Q: The target is UPF0235 protein PCC7424_0673 from Gloeothece citriformis: MKIQVKVKPNAKHQKIEEAEDGSLIISLKSPPVEGKANQELIKLLAQKYRVTKSQISIQSGLSSRNKLIEILD

The starting antibody Fv, numbered sequentially along each chain, is: VH: EVQLVQSGAEVKKPGASVKVSCKASGYTFTDYYIHWVRQAPGQGLEWIGYISPADGRTTYRRKFQGRVTMTADTSTSTVYMELSSLRSEDTAVYYCARLGDGEEDITGFAYWGQGTLVTVSS VL: DVQVTQSPSSLSASVGDRVTITCRSSQSVLDSDGKNFLSWYLHKPGKAPQLLIYEASKRASGVPDRFSGSGSGTDFTLTISSLQPEDFATYYCQQMWYLPFTFGQGTKVEIK

This is the structural model for those sequences.
């Protein structure tokens, strides 16, 4: 399953919103640095979809707020 | 300031393994991935993969999958890249690299280690 | 994998010349906010690569203003407005949108 995600770092609260096109808008507490933001994102998506962190793959946008995420089986 | 300092040159025989270190300083080690890039003699730059020091998560370029292992030691702020089953075509200078500082999206490796020459010869 | 192709593979130029290097990506490296995930590097033998341009057109810290980048999507250009002796090097473009990250094959700039 592939999911388009827009990340908003430096948020006061963690939040997941669905956009009208079915993409996710995800607010993260982490600063907009590669390691911290991506780690928080992966953890949150794994919890949301009840999968392991290793099943969450960033296909494009590793260093971008706009990411294509694949959930592996 | 940000520095990445790599271990010294290595000479190996085919079939052996090599482990190159990259010690980071001048920033919060767990905030950034460490990427590895190599250049064989007469060749261009080739991305190998990255490690997240925060949780040890790795992604490797497919051609290296099964032969490369990256690890991080947060107590020493050091990343290691081990390449096994060495072949002569693995002779290259190996670099560790980190993305530049930025308030938003980051699109370039601003910080590089000095490079580690690995020579594979019989 | 996204292919990145540079042109030319090498060139000879004199100090003071305007130099143009092109980079073509087989897939667009533009994100949905209009940012291009393409960078340019200078590489000299025995030295680490040096970031020149990020986000297709932004100069990295400490890079002289004679270096400029342009383009969007799949087609990009590095321009050196007035070549200096220290610019004698190999130049690489790199896409950072898709994994695996991929580099162009390099452009060697030689002084006549």
């Amino acid at each position: 399953m592939k999911i388009q995600v827009k990340v908003k770092p430096n948020a006061k609260h963690q939040k997941i919103e669905e956009a009208e096109d079915g993409s996710l808008i995800i607010s993260l507490k982490s600063p907009p640095v590669e390691g911290k933001a991506n780690q928080e994102l992966i953890k949150l998506l794994a919890q949301k979809y009840r999968v392991t962190k290793s099943q969450i793959s960033i296909q494009s946008g590793l260093s971008s707020r706009n990411k294509l995420i694949e959930i592996l089986d | 300031e940000v520095q990445l300092v790599q271990s010294g040159a290595e000479v190996k025989k085919p079939g052996a393994s090599v482990k190159v270190s990259c010690k980071a300083s001048g920033y919060t080690f767990t905030d950034y991935y460490i990427h590895w890039v190599r250049q064989a003699p007469g060749q261009g730059l080739e991305w190998i993969g990255y490690i997240s020091p925060a949780d040890g998560r790795t992604t490797y370029r497919r051609k290296f999958q099964g032969r490369v292992t990256m690890t991080a030691d947060t107590s020493t702020s050091t990343v290691y890249m081990e390449l096994s089953s060495l072949r002569s075509e693995d002779t290259a200078v190996y670099y560790c690299a980190r993305l530049g500082d930025g308030e938003e999206d980051i699109t370039g490796f601003a910080y590089w280690g000095q490079g580690t020459l690995v020579t594979v010869s019989s | 994998d996204v292919q990145v192709t540079q042109s030319p593979s090498s060139l000879s130029a004199s100090v003071g010349d305007r130099v143009t290097i092109t980079c073509r990506s087989s897939q667009s490296v533009l994100d949905s906010d209009g940012k291009n995930f393409l960078s340019w590097y200078l590489h000299k033998p025995g030295k680490a690569p040096q970031l020149l341009i990020y986000e297709a057109s932004k100069r990295a810290s400490g890079v002289p203003d004679r270096f400029s980048g342009s383009g969007s999507g799949t087609d990009f250009t590095l321009t050196i407005s007035s070549l200096q002796p220290e610019d004698f090097a190999t130049y690489y473009c790199q896409q950072m949108w898709y994994l695996p990250f991929t580099f162009g094959q390099g452009t060697k700039v030689e002084i006549k």

A: Every structure and outcome here is a computed prediction, not a laboratory measurement.

Q: With H: and L: marking the binder's heavy and light chains, and target residues left unprefixed, what does H:Y50M do?

A: H:Tyr50, in CDR-H2, rests against the target's Leu62. The variant ranks about level with the starting design and is not kept. Methionine still meets Leu62, and L:Leu99 settles against it too, so another nonpolar side chain can apparently do this job.

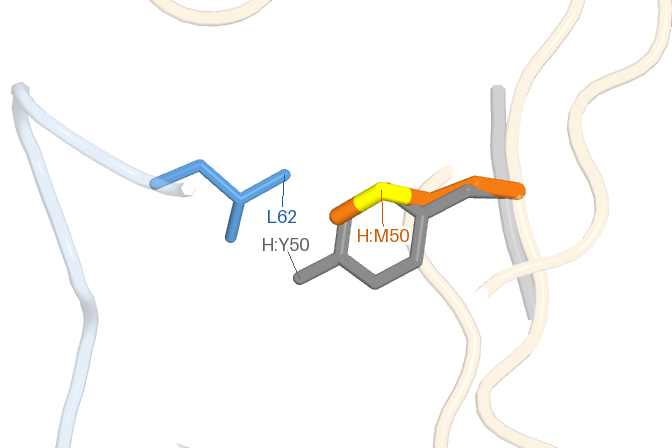
H:Y50M beside Leu62, with the old side chain in gray, the new one in orange and the target in blue. The close-ups each come from a single predicted structure, whose polar contacts are dashed; a bond that most other predictions lack is treated as absent in the text.

Q: What about H:Y33A/L:W97R?

A: H:Tyr33, in CDR-H1, touches Glu34, Gly35 and Leu62 and hydrogen-bonds to Asn38. L:Trp97, in CDR-L3, covers Ser60, Gly61, Ser64 and Asn66, and its backbone bonds to that of Gly61. This variant scores far below the start, with no reliable placement on the target. Losing both broad rings probably removes much of the fit, though neither swap can be blamed alone.

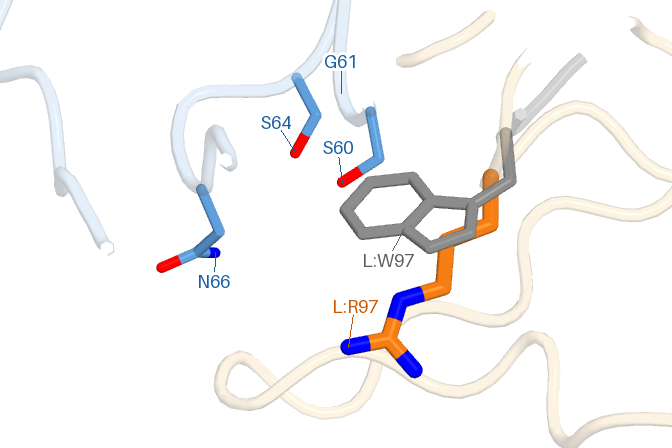
L:W97R with the target's Ser60, Gly61, Ser64 and Asn66.

Q: How does H:T30W/H:Y50F fare?

A: H:Thr30, in CDR-H1, has no consistent contact, while H:Tyr50 lies on Leu62. The pair ranks worse than the start. Phenylalanine keeps Leu62, and tryptophan reaches Lys36. Arg65 gains salt bridges to H:Asp105 and L:Asp33 but also sits near the like charge of L:Lys35. That repulsion, the added bulk or the missing hydroxyl could each contribute.

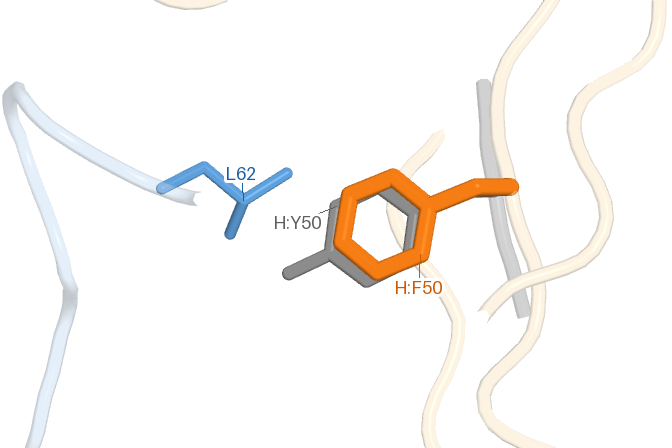
H:Y50F next to the target's Leu62.

Q: And H:Y33L by itself?

A: This replaces the tyrosine that contacts Glu34, Gly35, Asn38 and Leu62. It ranks far worse than the start, and the complex becomes uncertain. Being hydrophobic seems insufficient here: leucine has neither the flat ring nor a hydroxyl to offer Asn38.

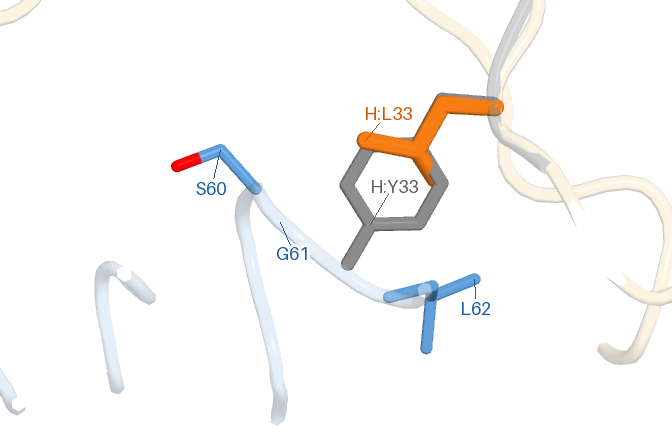
H:Y33L near the target's Ser60, Gly61 and Leu62, with the old binder laid onto the new pose.

Q: What happens with H:Y33R/H:E103Y/L:Y98N?

A: Besides H:Tyr33 and its bond to Asn38, this changes H:Glu103 in CDR-H3, which grazes Pro32, and L:Tyr98 in CDR-L3, which leans on Ser60. It scores far below the start and has no dependable binding geometry. Given the leucine result, losing H:Tyr33 is a plausible cause, but the other swaps may add to it.

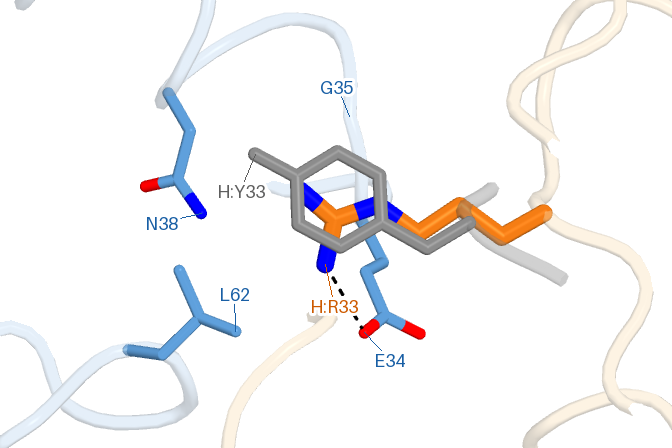
H:Y33R among the target's Glu34, Gly35, Asn38 and Leu62.

Q: What does L:L99Y do?

A: L:Leu99, in CDR-L3, only brushes Ile58, Gln59 and Leu62. With tyrosine the design ranks far worse than the start, and its position on the target is unclear. A larger ring may simply not fit, so light contact need not mean spare room.

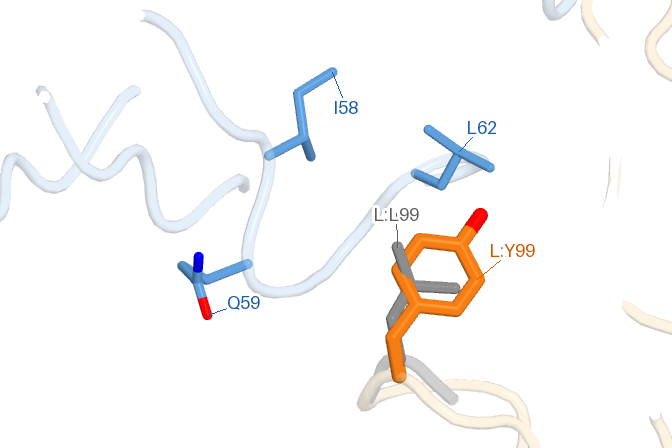
L:L99Y alongside the target's Ile58, Gln59 and Leu62.

Q: How about H:A54D/H:I106E/L:F101L?

A: H:Ala54 in CDR-H2 skims Gln39, H:Ile106 in CDR-H3 bonds to Ser63 through its backbone, and L:Phe101 in CDR-L3 sits against Leu62. The variant scores about the same as the start. Aspartate meets Lys36 and glutamate keeps the backbone bond, but leucine lets go of Leu62, and CDR-H1 loses contacts with Val33 and Gly35. Gains and losses may cancel.

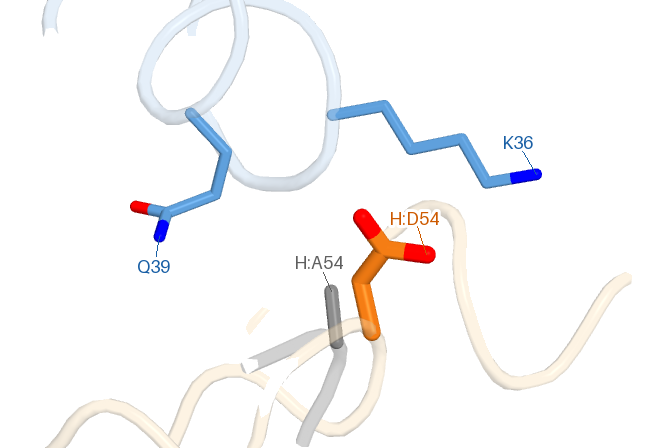
H:A54D with the target's Lys36 and Gln39.

Q: And H:A54D/H:I106D/L:Y98N?

A: The old residues touch Gln39 faintly, Ser63 by a backbone bond, and Ser60, respectively. The ranking hardly moves, so the start remains the best design so far. H:Asp54 forms a salt bridge with Lys36 and bonds to Gln39, H:Asp106 retains the Ser63 bond, and L:Asn98 bonds to Ser60. Hydrogen bonds lost at H:Arg57 and L:Asp31 may offset these, and exposed polar pairs often add little because water competes for them.

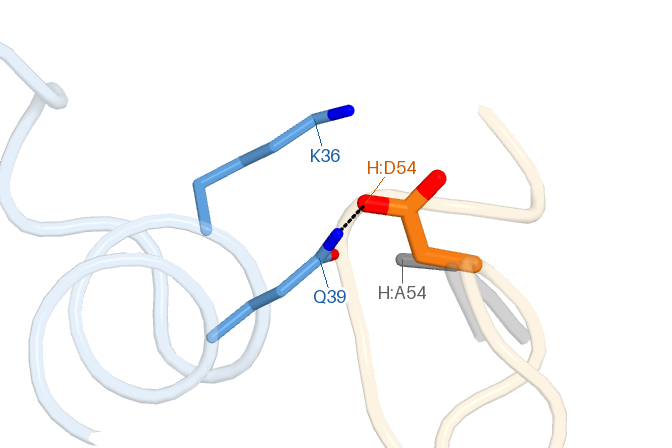
The target's Lys36 and Gln39 around H:A54D.

Q: What comes of H:D31N/L:Y98T?

A: H:Asp31, in CDR-H1, touches Val33 and shares a backbone hydrogen bond with Gly35, while L:Tyr98 lies on Ser60. This variant scores above the start and becomes the best design so far. Asparagine keeps the old contacts and adds Lys36. Threonine hydrogen-bonds to Ser60, and the neighboring L:Leu99 now pairs its backbone with that of Gln59. A smaller residue may let CDR-L3 approach this target strand, although the swaps' effects cannot be separated.

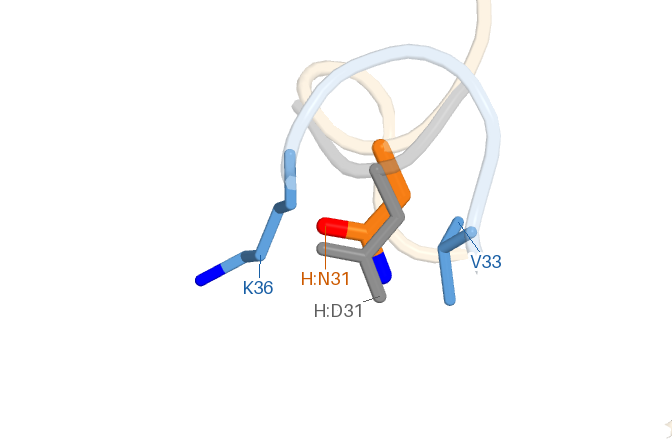
H:D31N beside the target's Val33 and Lys36.

Q: On that background, what does L:S32L do?

A: L:Ser32, in CDR-L1, hydrogen-bonds to Asn66. The swap ranks slightly better and is carried forward. Leucine lies against Asn66 instead, while L:Asp31 loses its hold on that residue. L:Phe37 gains contact with Ser63, and L:Leu99 sits closer on Gln59. Snugger packing may narrowly outweigh the lost hydrogen bonds.

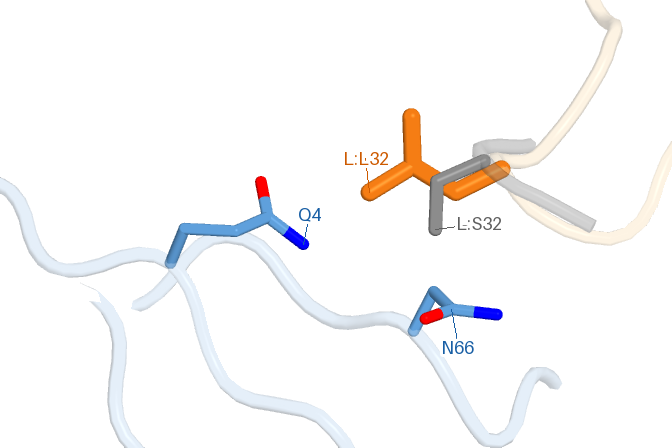
L:S32L with the target's Gln4 and Asn66.

Q: What about H:D55N/L:W97Y?

A: H:Asp55, in CDR-H2, now scarcely reaches Gln39, whereas L:Trp97 spans Ser60, Gly61 and Ser64 and bonds to the Gly61 backbone. The result is far below the best design so far, without a trustworthy arrangement of the complex. Tryptophan seems the likelier loss, since tyrosine's smaller ring would cover less of this stretch, but that swap is not isolated.

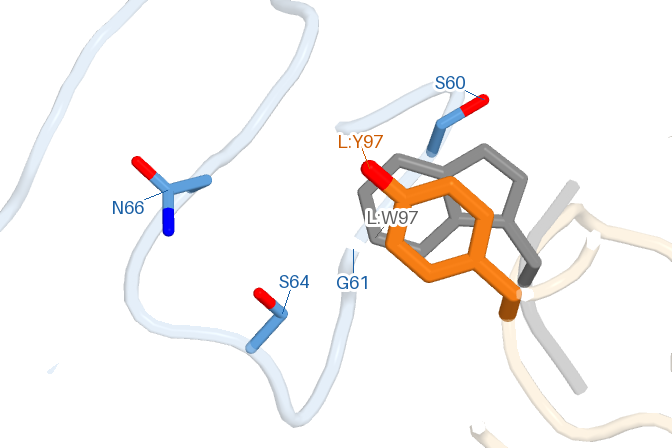
L:W97Y near the target's Ser60, Gly61, Ser64 and Asn66.

Q: And H:I106Q alone?

A: H:Ile106 by now makes only glancing contact with Ser63. The variant ranks about even with the best design so far and is set aside. Glutamine finds no lasting partner, which suggests this side chain matters little to the interface.

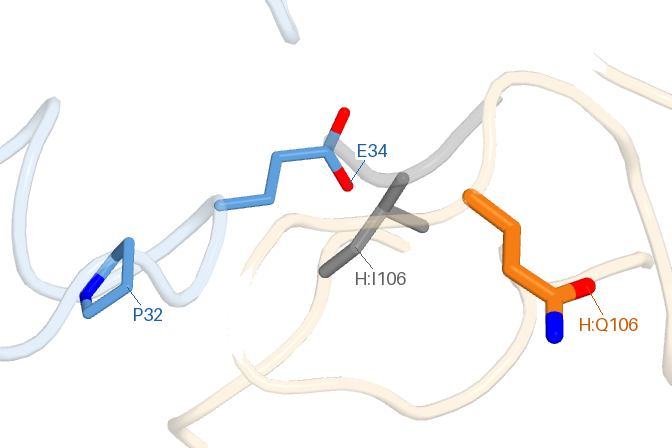
H:I106Q with the target's Pro32 and Glu34.

Q: How does L:F101Y compare?

A: L:Phe101 presses on Leu62. Tyrosine scores slightly below the best design so far. Its ring hardly meets Leu62, and among other shifts, the salt bridge from H:Glu104 to Arg65 disappears. A hydroxyl may sit awkwardly by this nonpolar patch, although the earlier variant with leucine here lost the Leu62 contact and stayed level.

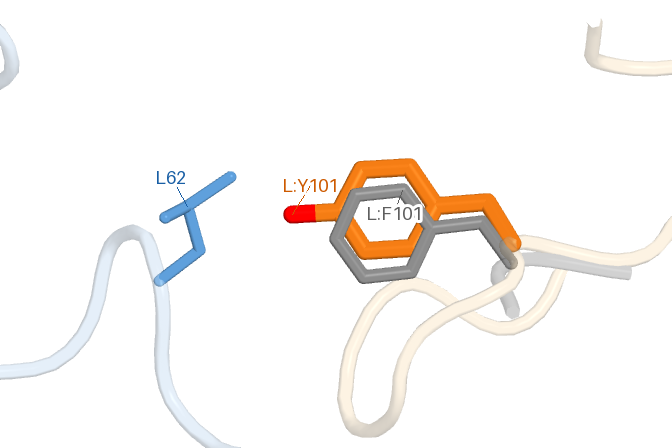
L:F101Y next to the target's Leu62.

Q: What does H:Y33L/H:I106Y/L:W97R give?

A: H:Tyr33 now contacts Glu34, Asn38 and Leu62, H:Ile106 grazes Ser63, and L:Trp97 covers Ser60, Gly61 and Ser64. The variant ranks far worse than the best design so far, and no convincing complex emerges. This fits the earlier losses of these aromatic residues and says little about tyrosine at H:106.

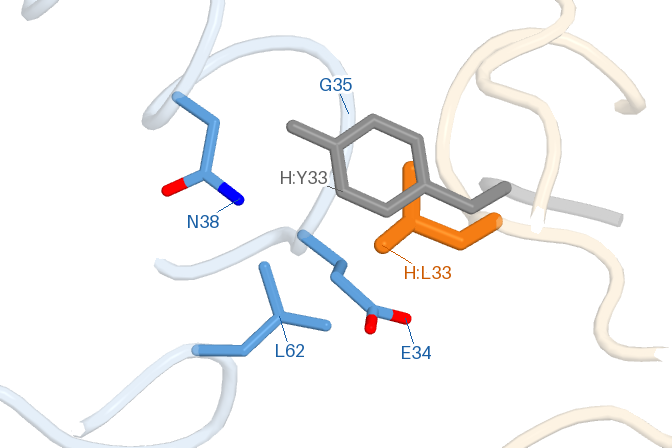
H:Y33L among the target's Glu34, Gly35, Asn38 and Leu62.

Q: What about H:R57L/H:G102S/H:I106E?

A: H:Arg57, in CDR-H2, touches Ile42 and bonds to the Ile56 backbone. In CDR-H3, H:Gly102 has no regular partner and H:Ile106 just brushes Ser63. This combination ranks better and becomes the best design so far. Leucine rests on Lys53 and Ser54 in a target helix, and serine hydrogen-bonds to the Glu34 backbone. Glutamate makes no stable contact, and H:Glu104 loses its bridge to Arg65. The leucine packing and serine bond are plausible reasons, though neither is tested alone.

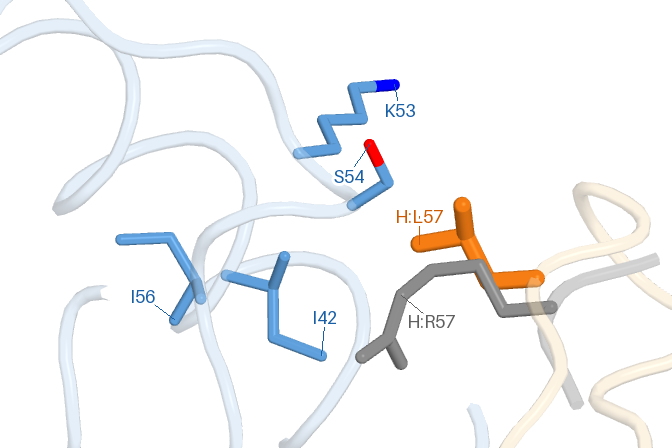
H:R57L with the target's Ile42, Lys53, Ser54 and Ile56.

Q: And H:D55Y on top of that?

A: H:Asp55 is only just in reach of Gln39. The swap scores slightly below the best design so far and is dropped. Tyrosine contacts Gln39 and Lys53, and nearby residues gain contacts too, while H:Tyr33 loses its backbone bond to Glu34. That bond also vanishes harmlessly with H:I106Q, so the contacts do not clearly explain the dip.

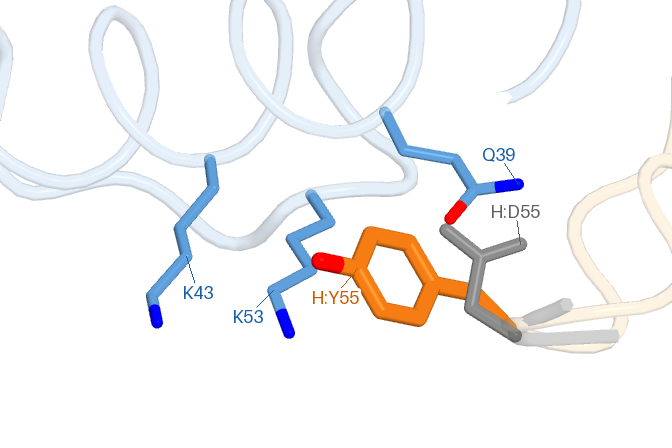
H:D55Y near the target's Gln39, Lys43 and Lys53.

Q: Which design is best overall?

A: The one carrying H:D31N/H:R57L/H:G102S/H:I106E/L:S32L/L:Y98T ranks far better than the start and has a confidently predicted interface. Its sequence is: VH: EVQLVQSGAEVKKPGASVKVSCKASGYTFTNYYIHWVRQAPGQGLEWIGYISPADGLTTYRRKFQGRVTMTADTSTSTVYMELSSLRSEDTAVYYCARLGDSEEDETGFAYWGQGTLVTVSS VL: DVQVTQSPSSLSASVGDRVTITCRSSQSVLDLDGKNFLSWYLHKPGKAPQLLIYEASKRASGVPDRFSGSGSGTDFTLTISSLQPEDFATYYCQQMWTLPFTFGQGTKVEIK

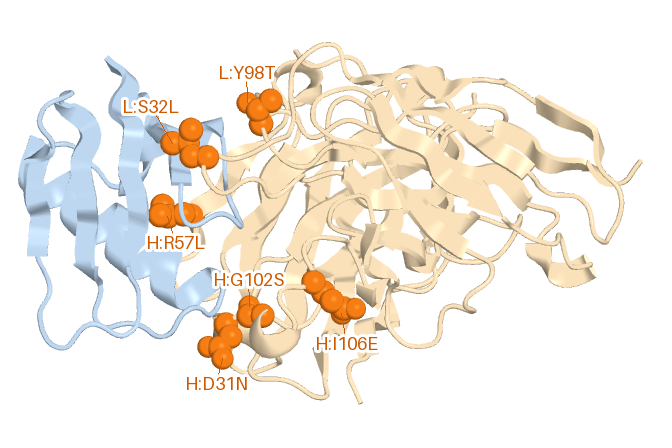
The whole final complex, with the target pale blue, the binder pale orange and side chains that differ from the start as orange spheres.

Q: What does this target want from a binder?

A: The predictions favor keeping H:Tyr33, with its ring against Glu34 and Leu62 and a hydrogen bond to Asn38, and L:Trp97 across Ser60, Gly61 and Ser64. Every variant replacing either ranks far worse, although only the tyrosine is changed alone. Around Leu62 they favor nonpolar surfaces: tyrosine or methionine at H:50 and phenylalanine at L:101.

They also favor compact polar residues where loops meet the target's backbone, namely H:Asn31 by Gly35, H:Ser102 by Glu34 and L:Thr98 by Gln59 and Ser60, each supported only in combination. Leucines suit H:57, against Lys53 and Ser54, and, for a slight gain, L:32, against Asn66. Nearby, L:Asp33 retains its salt bridge to Lys6, while H:106 tolerates several polar side chains.

The predictions argue against tyrosine at L:99 and, mildly, at L:101 and H:55. Extra contacts around Lys36 and Gln39 do not reliably raise the ranking, so preserving the central aromatic fit comes before adding to the edges.